Substitutions in a minibinder against coproporphyrinogen III oxidase

The target is coproporphyrinogen III oxidase from Enterococcus, possibly a single domain of it.

Target sequence: MVTIDDFLILYIIDSLGWIPSYSKNFVHKSMGLDYYGRTYLDAEGIATLNGILNGWIQLFEQAPSTTELTMDYDINKGRFNKEKVEKENILNQLQKLSVLCKKAIENEYILVHFGI

Starting minibinder: SKEIRARYKKVLAEILDKMEEIYGDKLHIVLFGESVIVLVPADEFMKILDLERSGGNALTDSPLLFELYLLFKKFDKVMKEMEKEEAEEAAAAQ

Every structure described here, and every gain, loss or tie, is computed rather than measured.

1. L39→I alters the binder's second strand, where leucine rests against target L100, Y109 and L111. Predicted affinity is lower than for the starting sequence. Isoleucine keeps those partners, but binder K26 loses its backbone hydrogen bond to target Y109. Branching close to the backbone may fit this site less well.

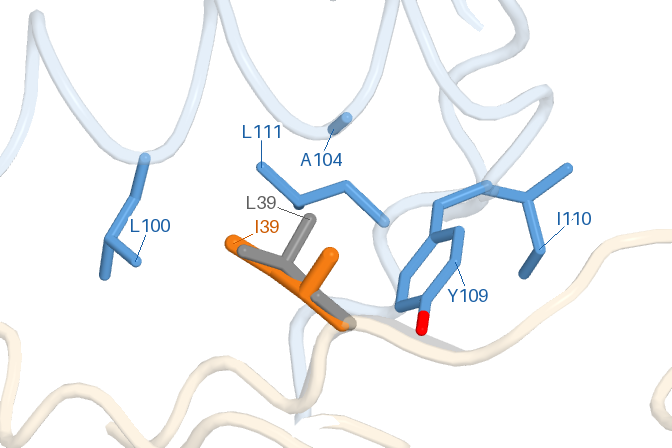
L39→I beside target L100, Y109 and L111, with the old side chain gray, the new one orange and target residues blue. These views use one predicted model apiece and draw its polar contacts as dashes; the discussion ignores those that don't recur across predictions.

2. R5→H, V38→A, V40→K and R53→K come together. Binder R5 hydrogen-bonds to target Y36 and I116, and R53 grazes N25. The binder's V38 and V40 pair with the backbone of target V112 and I110, and V38 also meets F114. The design scores far below the parent sequence. Strand pairing at both positions survives, but histidine drops the hydrogen bonds and alanine no longer reaches target F114; either loss could contribute.

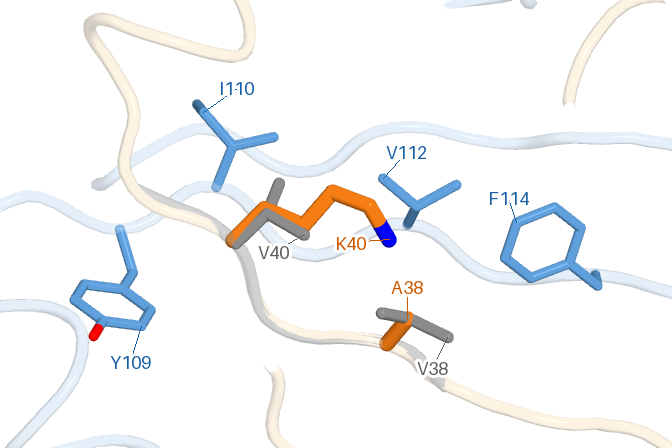
V38→A and V40→K near target I110, V112 and F114.

3. V38→W, P41→Q, A42→R and L49→H replace residues that touch target F114, Y109, I110 and F26, respectively. The result is expected to be a weaker binder. Tryptophan and glutamine retain their partners, while arginine loses the packing against target I110 and histidine shifts to N25. Reduced hydrophobic contact is a plausible cause, though no substitution is isolated.

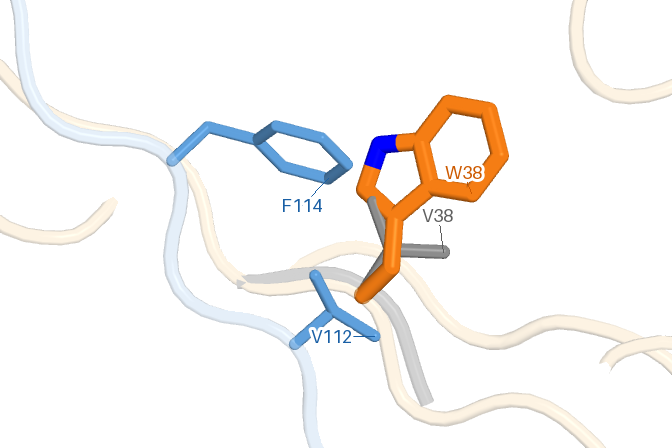
V38→W beside target V112 and F114.

4. I37→L changes a second-strand residue lying against target L111 and H113. Predicted affinity is essentially unchanged, and the parent sequence stays. Leucine meets the same residues, suggesting that either aliphatic shape serves.

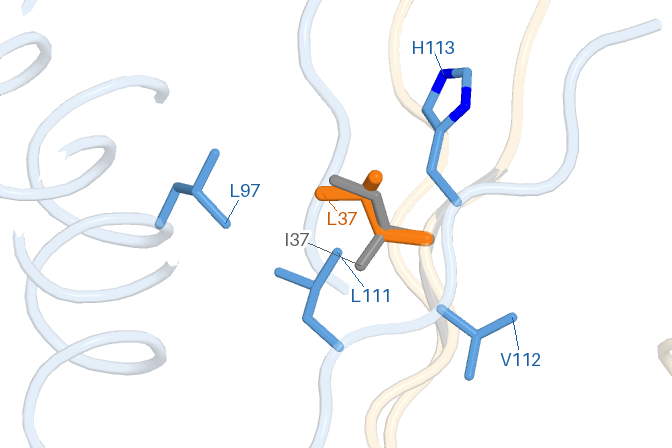
I37→L near target L97, L111 and H113.

5. D17→E, K26→E, V30→L and F45→R are combined. Binder D17 skims target M1, the backbone of K26 bonds to Y109, and V30 contacts V2 and L97. In the second helix, binder F45 covers target F26, Y40, I110 and V112. A much weaker binder is expected. Positions 26 and 30 keep their contacts and E17 has no steady partner, while R45 retains only target F26. Placing a charge on this largely nonpolar patch is a likely, but unisolated, cost.

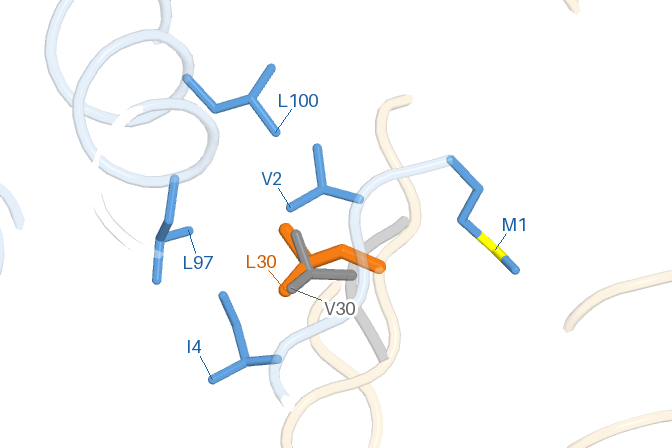
V30→L near target V2, L97 and L100.

6. G33→L adds a side chain in the loop between the binder's strands, where glycine pairs with the backbone of target I4. Predicted affinity falls sharply. Leucine reaches target D6, I9 and L10, but the pairing disappears and neighboring binder F32 loses target L16 and L97. The loop probably needs glycine's small size or conformational freedom.

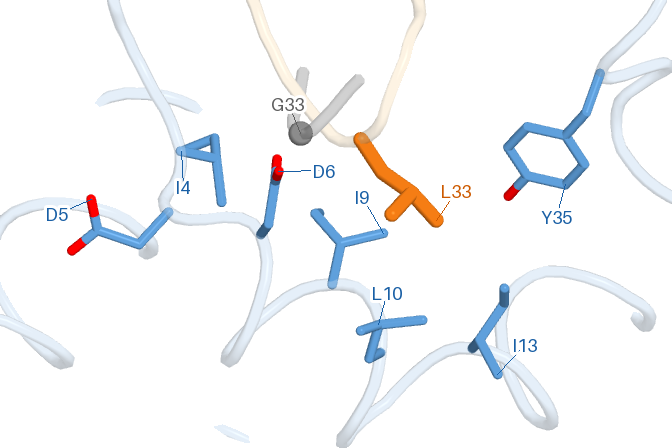
G33→L near target I4, D6, I9 and L10.

7. E83→A shortens a third-helix residue with no steady target contact. The design scores above the starting sequence and becomes the parent sequence. Alanine has no steady partner in this model either, so contacts do not explain the gain. Its preference for helices, or the removal of a charge, may help.

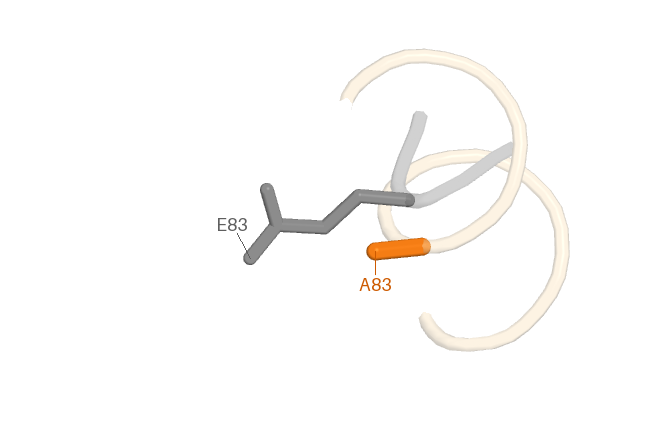
E83→A, with no target residue close enough to be drawn.

8. I29→G, G33→I, S35→L and V38→W span both binder strands. I29 brushes target M1 and V2, G33 pairs with I4, S35 hydrogen-bonds to H113, and V38 lies along V112 and F114. Predicted affinity is far lower. G29 pairs with target V2 and W38 keeps its contacts, but I33 and L35 lose their predecessors' hydrogen bonds. The resemblance to design 6 points toward the missing glycine at 33, without clearing the other substitutions.

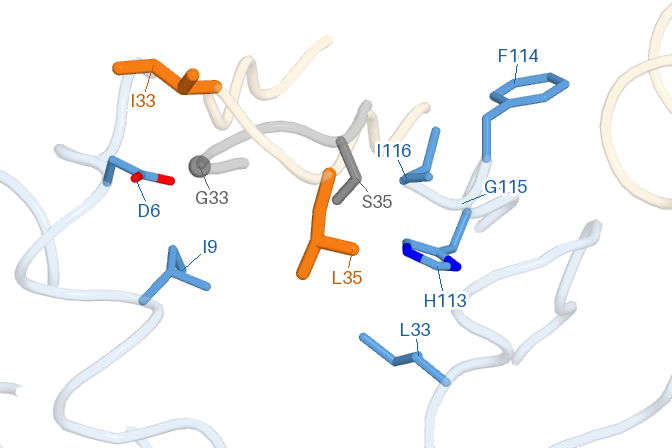
S35→L and G33→I near target D6, I9 and H113.

9. H28→I, V38→T, E52→Q and M79→H come next. Binder H28 touches target L100 and Y109, V38 meets V112 and F114, E52 forms a salt bridge with R38, and M79 contacts I116. The design scores about level with the parent sequence and is not kept. I28 retains only target L100, T38 adds a hydrogen bond to V112, Q52 hydrogen-bonds to R38, and H79 moves to Y36, G37 and G115. Gains and losses may cancel.

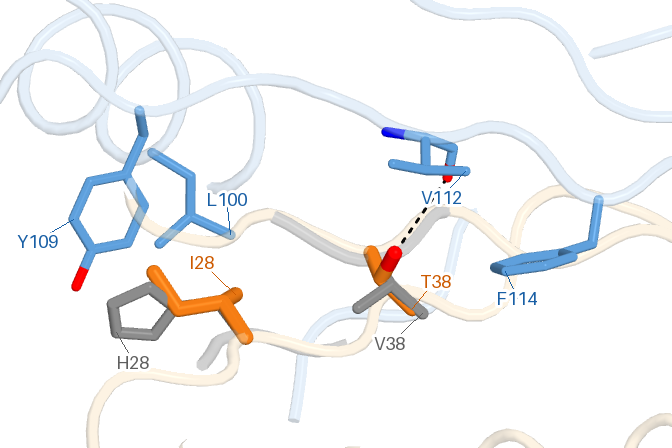
V38→T and H28→I near target L100, Y109, V112 and F114.

10. L31→P, E34→D, L39→K and F75→W are made together. Binder L31 pairs with the backbone of target V2 and I4, and E34 bonds through its backbone to the like-charged D6. The binder's L39 touches target L100, Y109 and L111, while F75 meets F114. This design is expected to be a stronger binder, and all four substitutions enter the parent sequence.

Proline, lacking an amide hydrogen, pairs only with target I4, and D34 stays near D6 without the bond. Lysine keeps leucine's partners and adds target A104, probably using its hydrocarbon stem. Tryptophan extends to target G37 and R38, while binder L12 and I15 join the packing around F114. Broader coverage may outweigh the lost bonds, but the credit belongs to the set.

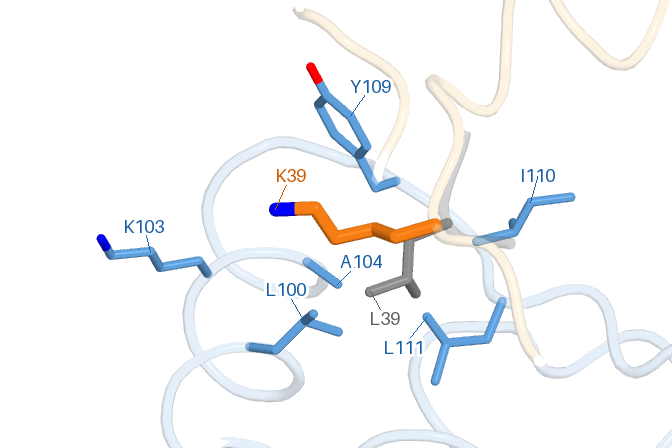
L39→K near target L100, A104, Y109 and L111.

11. P31→L, F32→K, D34→L and W75→I alter the first strand, the following loop and the third helix. Binder P31 contacts target M1, T3 and I4, D34 sits near D6, and W75 covers G37, R38 and F114. Binder F32 nestles among target I4, I9, L16, L33, L97 and H113. The design scores far below the parent sequence. No reliable bound arrangement emerges, so new contacts cannot be assigned. Lysine in the hydrophobic pocket of F32 is a chemically reasonable suspect.

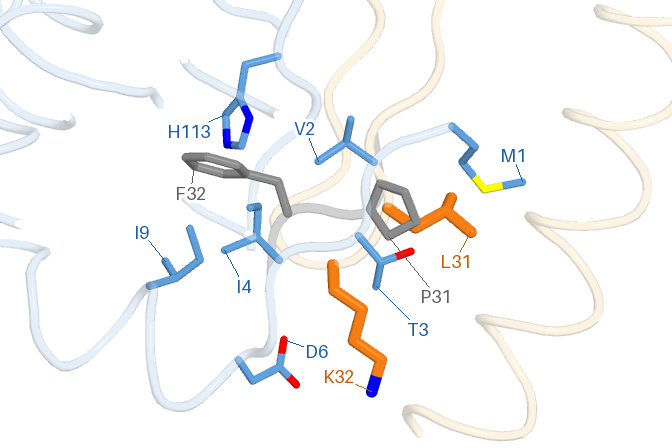
F32→K and P31→L near target T3, I4, I9 and H113.

12. I15→V, V30→A, S35→Q and E52→I replace residues whose main partners are target F114, V2, H113 and R38, respectively. Predicted affinity barely moves, and the parent sequence stands. A30 still touches target V2, and Q35 keeps the hydrogen bond to H113. V15 only grazes its partner, and I52 gives up the salt bridge, which appears dispensable in this combination.

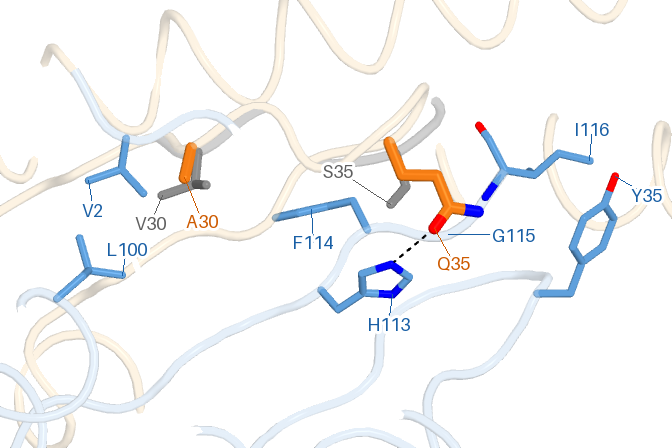
S35→Q and V30→A near target V2, H113 and G115.

13. V36→T, I37→L, F45→Y and E86→D are combined. Binder V36 pairs with the backbone of target F114, I37 contacts L111 and H113, F45 rests on Y40, I110 and V112, and E86 hydrogen-bonds to Y36. Predicted affinity is higher, and this becomes the parent sequence. Those interactions persist, and tyrosine adds a hydrogen bond to target Y40. A hydroxyl added without sacrificing the ring could explain the gain, although F45→Y is not tested alone.

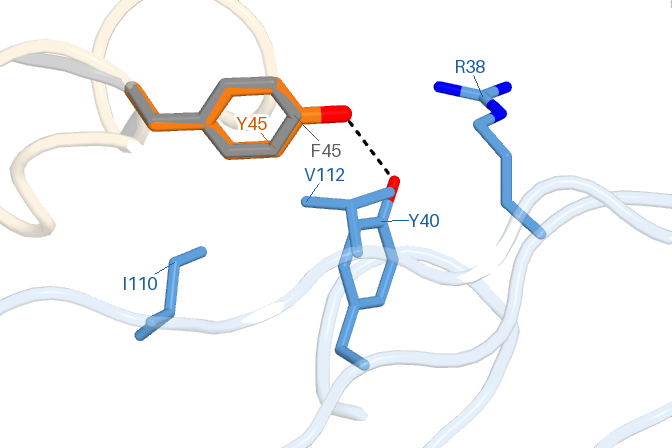
F45→Y beside target Y40, I110 and V112.

14. A42→R lengthens a residue at the start of the second helix whose backbone pairs with target E108. The design scores roughly even with the parent sequence, so alanine remains. Arginine preserves the pairing and touches target I110 but forms no salt bridge. The backbone seems to matter more here than the side chain.

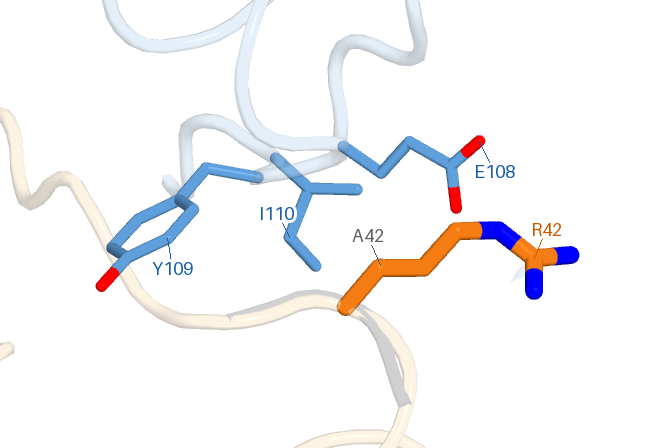
A42→R near target E108, Y109 and I110.

15. L12→I, V30→P, E52→K and F72→H are introduced together. Binder L12 touches target F114, V30 meets V2, E52 forms a salt bridge with R38, and F72 lies against R38 and F114. The design is expected to be a far weaker binder. Its placement is too uncertain to yield contacts. Proline could disrupt the strand, lysine could repel target R38, and histidine could weaken the packing around F114.

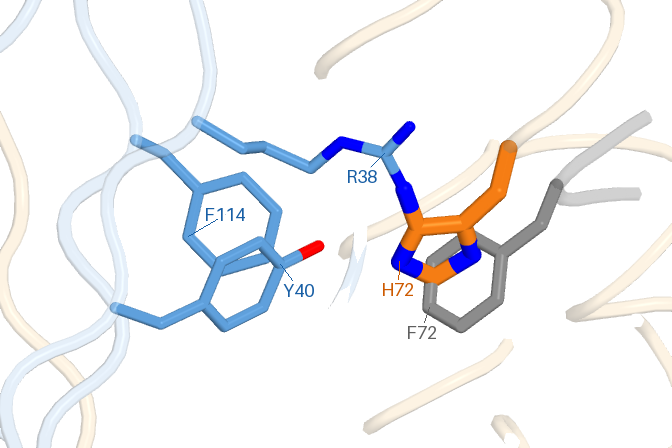
F72→H near target R38, Y40 and F114.

16. T36→D puts a charge on a second-strand residue that pairs with the backbone of target F114. Predicted affinity is about the same, and threonine is retained. Aspartate maintains the pairing, as valine and threonine do, consistent with a contact that depends little on the side chain.

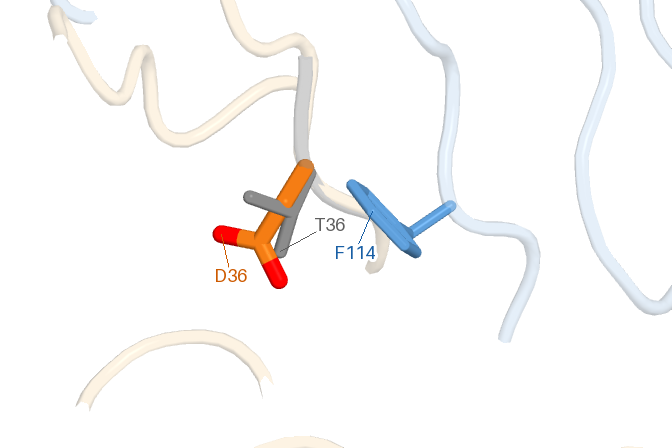
T36→D beside target F114.

Design 13 is the best overall and scores far above the starting sequence, with a confidently predicted interface. It carries L31→P, E34→D, V36→T, I37→L, L39→K, F45→Y, F75→W, E83→A and E86→D.

Final minibinder: SKEIRARYKKVLAEILDKMEEIYGDKLHIVPFGDSTLVKVPADEYMKILDLERSGGNALTDSPLLFELYLLFKKWDKVMKEMAKEDAEEAAAAQ

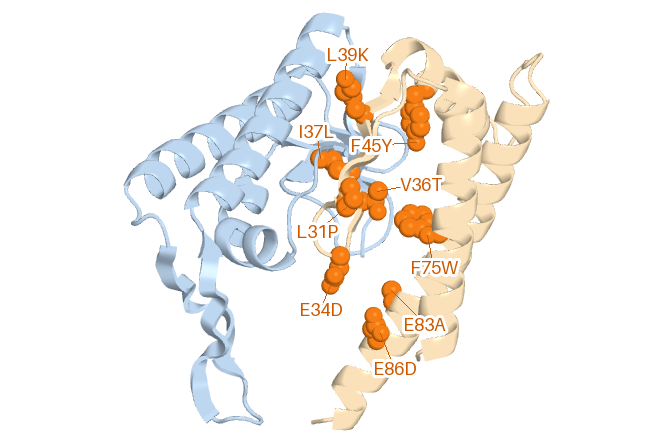
The whole final complex, with the target pale blue, the binder pale orange and side chains that differ from the start as orange spheres.

The predictions favor a binder that pairs backbone with the target in two places: positions 31 and 33 with target I4, and positions 36, 38, 40 and 42 along target F114 to E108. Glycine is preferred at 33, beside a phenylalanine at 32 that fills the hydrophobic pocket. Position 37 accepts leucine or isoleucine, and 39 suits leucine or lysine, apparently for their reach toward target L100, Y109 and L111. Binder positions 36 and 42 tolerate the charged replacements tried.

Around this core, the models favor nonpolar cover for target F114 from binder L12, I15, M19, V38, F72 and W75, and an aromatic ring at 45, with tyrosine able to bond to target Y40. Binder E52 and D76 complement target R38, although neutral residues at 52 are tolerated in combination. Alanine is preferred to glutamate at 83.

The clearest things to avoid are a bulky residue at 33 and isoleucine at 39. Positive charge at 32, 45 or 52, proline at 30, and alanine or tryptophan at 38 are also suspect, though each appears only alongside other substitutions in designs predicted to bind more weakly.